Substitutions in a nanobody designed against a Vulcanisaeta Pcc1-like subunit

The target, a Pcc1-like subunit of the KEOPS complex from Vulcanisaeta, had the sequence: MIRGSITIEITMKSTEDCQVIALSLLPDEKGLPQGVSSIIKCINDKLIYEVTYNVESDRLLSVYNTIDDFIRNLRIVMESFNGLGR

The starting binder, a nanobody (VHH), had the sequence: QVQLVESGGGLVQAGGSLRLSCAASGSISSDNDMGWYRQAPGKERELVAAIYSEGIIIYADSVKGRFTISRDNAKNTVYLQMNSLKPEDTAVYYCNFRPIDPDVPPGDYPTYWGKGTPVTVSS

Here is the predicted structure of the unmutated complex.
């Protein structure tokens, strides 16, 4: 078993923006691989994404795919947010 | 055609430092997700560090505080500064580039891999 955590911090324009974006990203435990969990939260204007994992070594790709899915969704949300003129 | 050329690997004593470089040549987007992976004998390839086009950086827990990923987008180059090296860091190190195409879902972007550069850390 391989255990660890990965934390990503992204500074938003404001606390309000962070909360709106965090809500837009919150879906999902759906599709998380076995042994992988994540948290999305705001601390002031900082969006915090934390992935915790405890997986067999042949499943480390699942951890990387989880992070890639988050960043993909973040790109979509941020593009929609910018398209609204904020 | 895209070619990735890694450099900077070699033999170093524990506690030492190396700087890896990976330059992309050919017809490649100016906007890329980039990463460093490693594979030790008998093990699967694992992430070391990634830098995303937005500037988001991630590190494997085993290298946090010792390794630094950086890039020069004008040169389509990604770097890995490896400090405080340990024998456990011995592996072949591979870079990858994933060009961003706004007309394609992010999961469908092409992925380019380098040939690898060996790093050996002796005790």
């Amino acid at each position: 078993m391989i255990r660890g955590s990965i934390t990503i911090e992204i500074t938003m324009k404001s606390t309000e923006d962070c909360q709106v974006i965090a809500l837009s990203l919150l879906p999902d435990e759906k599709g998380l691989p076995q042994g992988v969990s994540s948290i999305i939260k705001c601390i002031n204007d900082k969006l915090i994404y934390e992935v915790t994992y405890n997986v067999e070594s042949d499943r480390l790709l699942s951890v990387y795919n989880t992070i890639d899915d988050f960043i993909r969704n973040l790109r979509i949300v941020m593009e929609s947010f910018n398209g609204l003129g904020r | 055609q895209v070619q990735l050329v890694e450099s900077g690997g070699g033999l170093v004593q524990a506690g030492g430092s190396l700087r890896l470089s990976c330059a992309a040549s050919g017809s490649i987007s100016s906007d890329n997700d980039m990463g460093w992976y490693r594979q030790a004998p008998g093990k699967e390839r694992e992430l070391v560090a990634a830098i995303y086009s937005e500037g988001i950086i991630i590190y494997a827990d085993s290298v946090k505080g010792r390794f630094t990923i950086s890039r020069d987008n004008a040169k389509n180059t990604v770097y890995l500064q490896m400090n405080s090296l340990k024998p456990e860091d011995t592996a072949v190190y591979y870079c990858n580039f994933r060009p961003i195409d706004p007309d394609v879902p992010p999961g469908d972007y092409p992925t380019y891999w380098g040939k690898g550069t060996p790093v050996t850390v002796s005790s």

The site lay across both strand and helical parts of the target. The strands contributed S5, I8 and I10, and the helical surface presented Y64, I67 and I71 alongside the charged D68, R72 and R75. The nanobody approached with its three complementarity-determining regions (CDRs) and part of its framework. Residues were numbered sequentially along each chain, without an antibody numbering scheme.

All structures, and the effect of every substitution, were inferred from computational prediction and were not measured. Each round altered the parent sequence, meaning the best binder up to that point, and was compared with it.

Round 1. The substitution E54D shortened a CDR2 glutamate that rested against the target's R75 and formed a salt bridge with it. Compared with the parent sequence, it was predicted to reduce affinity greatly, and it was discarded. The variant could not be placed reliably on the target. Since aspartate keeps the charge but has one methylene less, reach was probably important here.

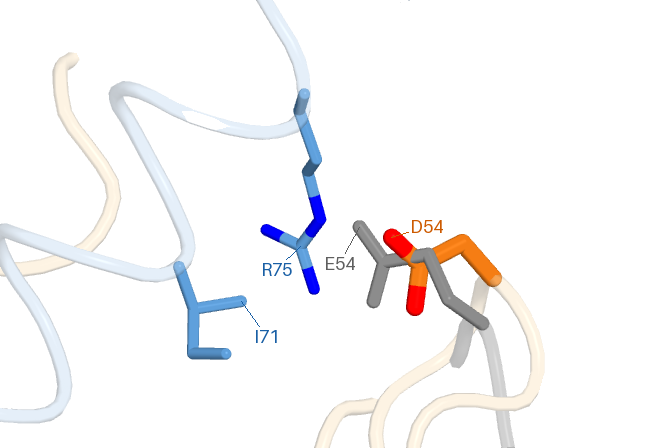
E54D beside the target's I71 and R75, with the old side chain in gray, the new one in orange and target residues in blue. The close-ups each come from a single predicted structure, whose polar contacts are dashed; the text counts only contacts that most of the models share.

Round 2. G107S added a small polar side chain at a CDR3 glycine that only grazed the target's R72. The variant was a weaker predicted binder than the parent sequence and was set aside. Its position on the target was uncertain, and so marginal a starting contact did not explain the loss.

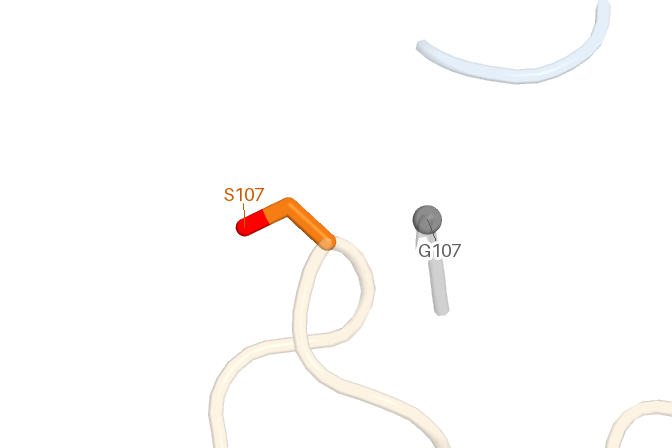
G107S, with no target residue near enough to be drawn.

Round 3. Y52R replaced a CDR2 tyrosine that hydrogen-bonded to the target's D68 and lay against its I71. The resulting binder was modelled as far looser than the parent sequence and was not retained. No dependable binding arrangement emerged. Arginine might in principle pair with D68, but it lacks the aromatic ring and would bring positive charge near the target's R75, either of which may have been costly.

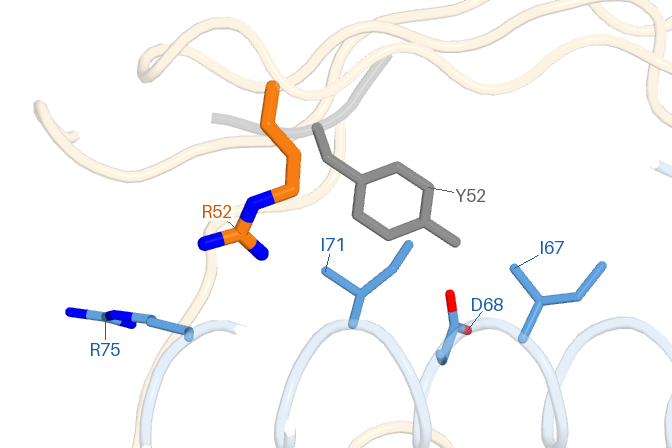
Y52R with the target's I67, D68, I71 and R75.

Round 4. D33Y put an aromatic ring in place of a CDR1 aspartate that formed a salt bridge with the target's R75. Predicted affinity held roughly steady, and the parent sequence was kept. The nanobody shifted, leaving Y33 in faint contact with the target's D68 while the binder's D31 took up a salt bridge to R75. The binder's E44 and D61 also met the target's I2 and I6, respectively. The availability of a second aspartate may have made D33 dispensable.

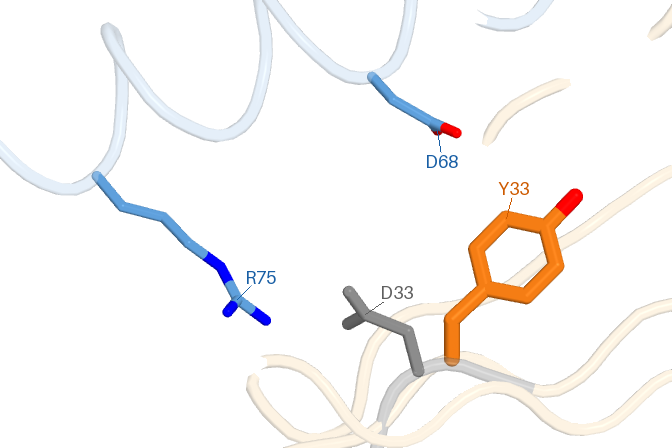
D33Y with the target's D68 and R75.

Round 5. S53T added a methyl group to a CDR2 serine that hydrogen-bonded to the target's R75. The prediction was reduced binding, so the substitution was dropped. The model gave no trustworthy placement. Threonine retains the hydroxyl, which suggested that its branching crowded the loop or turned that group away from R75.

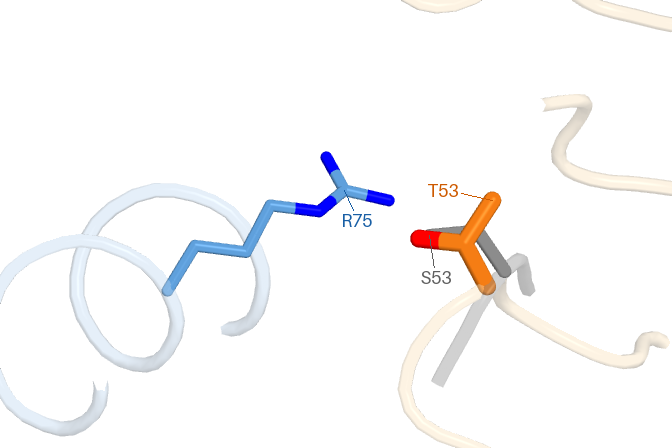
S53T beside the target's R75.

Round 6. E54Q exchanged the CDR2 glutamate that lay along the target's R75, and paired with its charge, for a neutral amide of similar length. Relative to the parent sequence, it was predicted to lower affinity and was not adopted. The complex was again poorly defined. Together with the larger loss in round 1, this implied that position 54 benefited from both the charge and the length of glutamate.

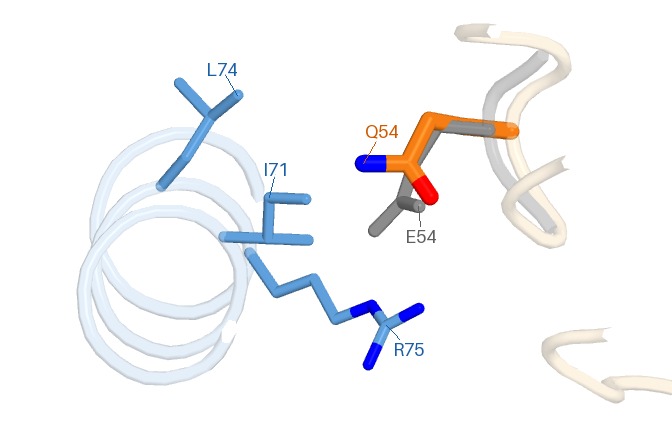
E54Q, with the variant laid onto the earlier design's pose, near the target's I71, L74 and R75.

Round 7. I58F enlarged a CDR2 isoleucine that nestled against the target's I8 and I67, where strand met helix. This variant was computed to be a much weaker binder and was abandoned. It found no reliable seat on the target. Phenylalanine is amply hydrophobic, so the likelier difficulty was fitting a broad, rigid ring among these aliphatic side chains.

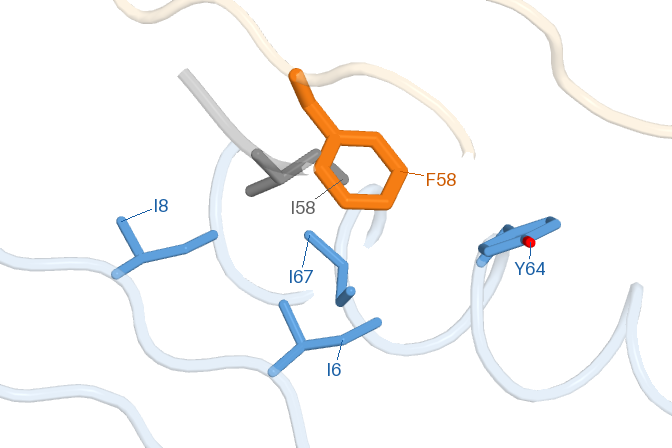
I58F with the target's I6, I8, Y64 and I67.

Round 8. E54D and G107S were combined, altering the glutamate paired with the target's R75 and the glycine at the edge of its R72. The resulting binder was predicted to be far looser, and the starting design remained the parent sequence. No convincing complex was obtained. Each substitution had been unfavorable alone, and the serine evidently did not compensate for the shortened acid.

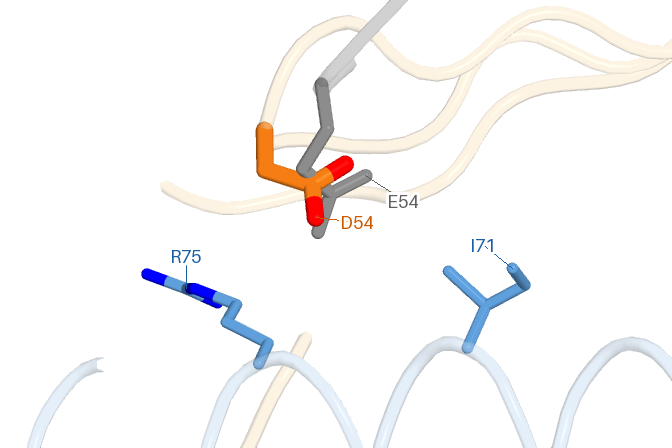
E54D, from the double variant, with the target's I71 and R75.

Round 9. D33E lengthened the CDR1 acid bridged to the target's R75, while T111Q changed a CDR3 residue with no persistent target contact. Predicted affinity rose, and both substitutions entered the parent sequence. The nanobody shifted, and its D31 took over the bridge to R75. The binder's Y59 and D61 formed backbone-to-backbone hydrogen bonds with the target's T7 and S5, respectively. Q111 made no lasting contact, and E33 sat near the like charge of the target's D68, ordinarily a liability. The gain therefore probably came from the new pairing along the strand, although neither substitution could be credited separately.

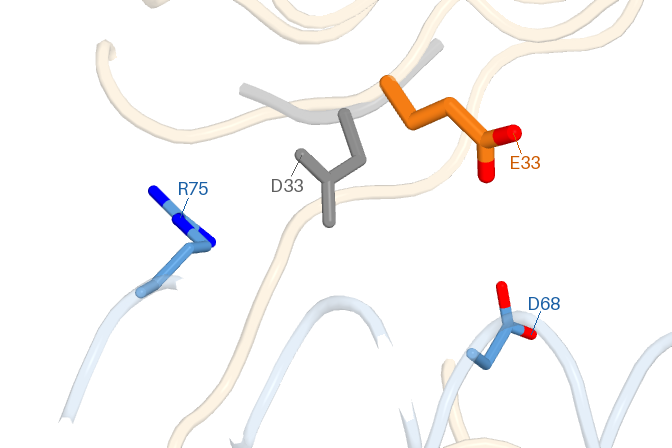
D33E with the target's D68 and R75.

Round 10. I28T altered a CDR1 residue that made no steady contact, and I58M altered the CDR2 isoleucine now resting on the target's I8. The pair was predicted to enhance binding and was carried forward. T28 likewise stayed free of steady contacts, whereas M58 reached the target's I6, I8 and I67. A flexible, unbranched side chain may have followed this hydrophobic surface better than isoleucine or the phenylalanine of round 7, but a contribution from I28T could not be excluded.

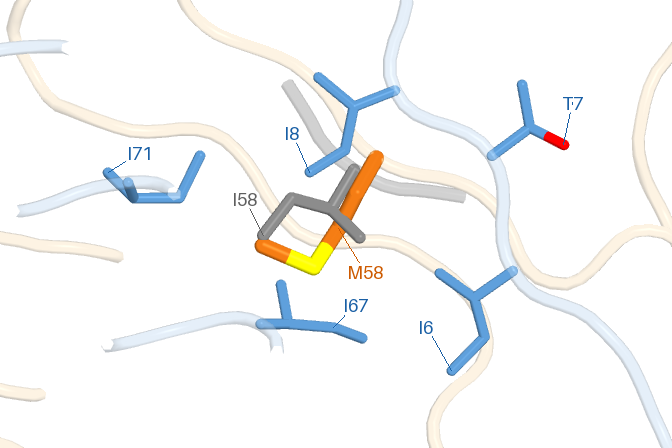
I58M with the target's I6, T7, I8, I67 and I71.

Round 11. I100D and G107E introduced acids at CDR3 positions that lightly brushed the target's R75 and N65, respectively. Compared with the parent sequence, they were predicted to reduce affinity sharply, and both were discarded. D100 formed a salt bridge with R75, but the binder's D31 lost its own, and E107 still only skimmed N65. The new bridge thus seemed to replace an existing one while adding negative charge near the target's acidic D68 and D69. The cost could not be divided between the substitutions.

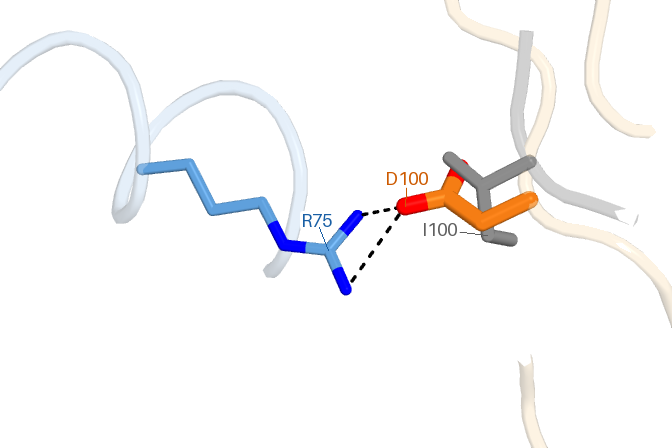
I100D beside the target's R75.

Round 12. G107S was tested in the current parent sequence, where the glycine lay in slight contact with the target's N65. The variant was a stronger predicted binder and became the new parent sequence. S107 remained peripheral, but the binder's P102 gained a backbone hydrogen bond to the target's R72 as the binder's Y109 lost its hydrogen bond to that residue. Serine may have favored a different CDR3 conformation. The contrast with round 2 suggested that its value depended on the surrounding sequence and the shifted pose.

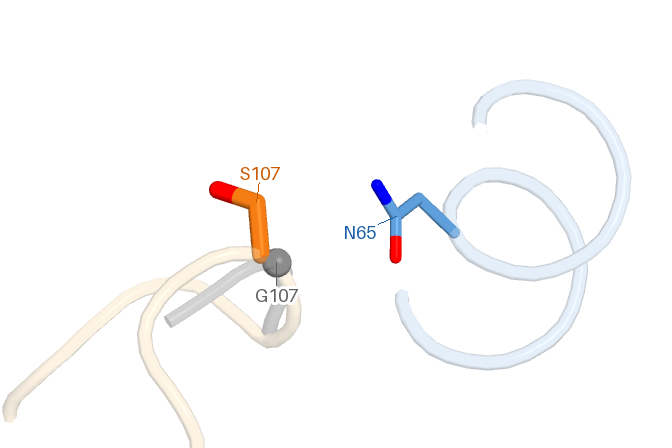
G107S beside the target's N65.

Round 13. R98K exchanged one basic residue for another at the CDR3 position that formed a salt bridge with the target's D68. The resulting binder was modelled as tighter, and the lysine was retained. K98 made the same bridge, so the contacts did not account for the gain. Its smaller charged group may simply have fitted more easily.

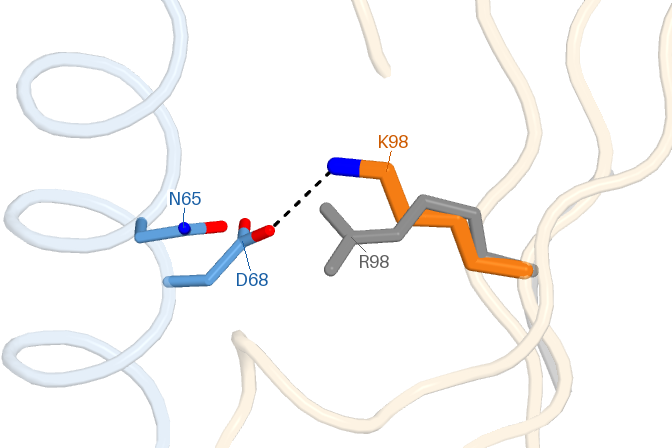
R98K with the target's N65 and D68.

Round 14. P106R replaced a CDR3 proline that lay against the target's D68 and D69. Predicted affinity fell, and the proline was kept. R106 still touched D68 and made a backbone hydrogen bond to it, but formed no salt bridge. The nanobody moved, bringing its I56 against the target's L74 and its I57 into backbone pairing with the target's E9, and easing E33 away from the target's D68. However, the framework residues Y37 and E44 lost contact with the target's Y64 and I2. Those losses, perhaps with reduced loop rigidity, appeared to outweigh the gains.

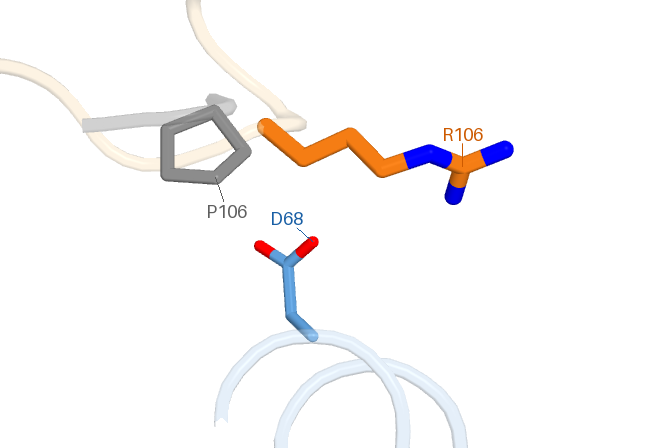
P106R and the target's D68, with the old binder laid onto the new pose.

Round 15. P105E and S107G changed CDR3 residues that only glanced the target's R72 and N65, respectively. The prediction was essentially unchanged binding, and the parent sequence stood. E105 formed a salt bridge with R72 but also approached the like charge of the target's D69, while G107 remained marginal. Attraction and repulsion may have cancelled, or giving up the serine may have masked a benefit from the glutamate.

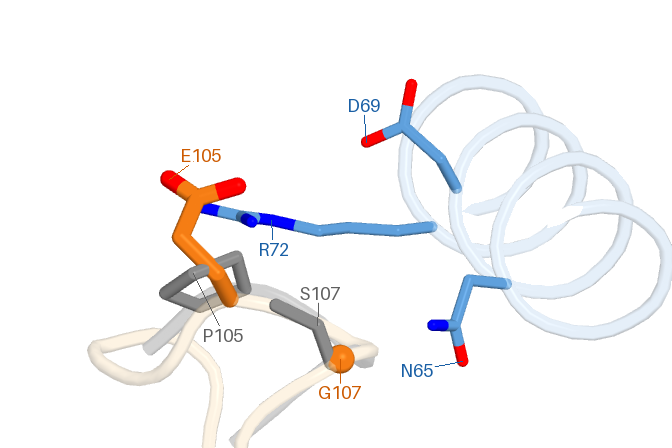
P105E and S107G with the target's N65, D69 and R72.

Round 16. Y52R removed the tyrosine that engaged the target's D68 and I71, and Y109W enlarged a CDR3 residue in slight contact with the target's R72. Together they were predicted to reduce affinity, and neither was kept. R52 still touched I71 but lost the hydrogen bond to D68 and sat near the positive charge of the target's R75. W109 settled against D68 and R72, while the binder's M58 lost the target's I6. Round 3 made the arginine the likelier cause, although the tryptophan was never tested alone.

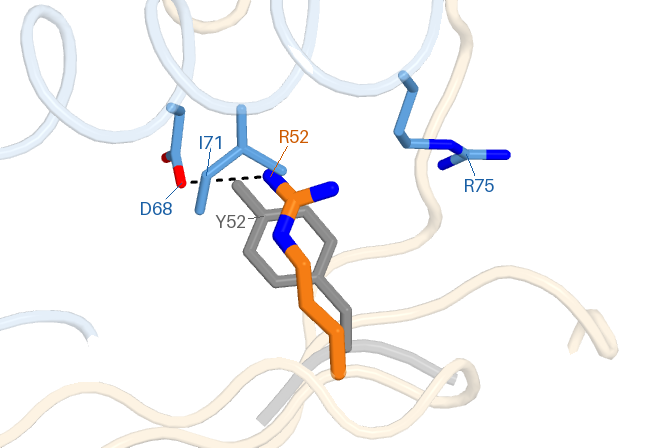
Y52R, from the double variant, with the target's D68, I71 and R75.

Round 17. E54Q neutralized the glutamate paired with the target's R75, and M58V shortened the methionine spanning the target's I6, I8 and I67. The variant was a weaker predicted binder and was not adopted. Q54 still lay against R75 without a salt bridge, and V58 kept I8 and I67 but no longer reached I6. The binder's D61 gained contact with I6 and a hydrogen bond to the backbone of the target's T7, apparently too little to compensate. The result agreed with round 6, leaving the valine's own effect unresolved.

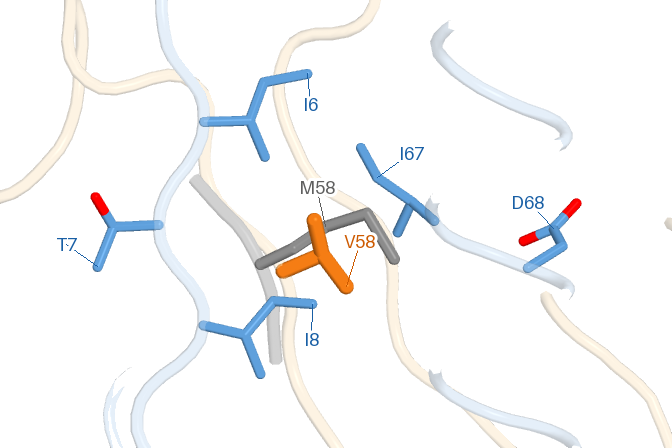
M58V with the target's I6, T7, I8, I67 and D68.

The best design overall came from round 13 and carried I28T, D33E, I58M, R98K, G107S and T111Q. Its interface was modelled with confidence, and it was predicted to bind far better than the starting design.

Its sequence was: QVQLVESGGGLVQAGGSLRLSCAASGSTSSDNEMGWYRQAPGKERELVAAIYSEGIIMYADSVKGRFTISRDNAKNTVYLQMNSLKPEDTAVYYCNFKPIDPDVPPSDYPQYWGKGTPVTVSS

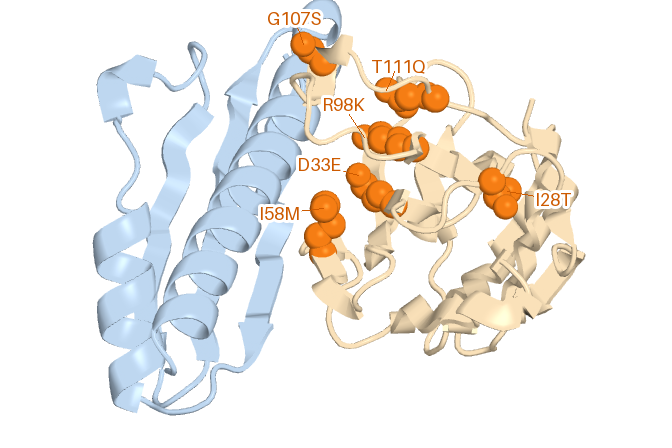
The whole final complex, with the target in pale blue, the binder in pale orange and side chains that differ from the start as orange spheres.

The predictions favored a binder that met the target's helical charges with well-placed partners. The target's R75 was served by a full-length glutamate at binder position 54 and an aspartate at 31, with serine preferred to threonine at 53. The target's D68 was served by tyrosine at 52, which also covered I71, and by a basic residue at 98, preferably lysine. The hydrophobic patch of I6, I8 and I67 appeared to suit a flexible aliphatic residue such as methionine at 58. Around it, the binder's Y59 and D61 paired with the target's strand backbone, while its Y37 and L47 lay against the target's Y64. In CDR3, proline was preferred to arginine at 106, and serine at 107 helped only in the later, shifted pose.

The predictions argued against shortening or neutralizing the binder's E54, placing arginine at 52, or forcing phenylalanine into 58. They also gave no support to adding acids in CDR3, where a new salt bridge came with either the loss of an existing one or a nearby like charge.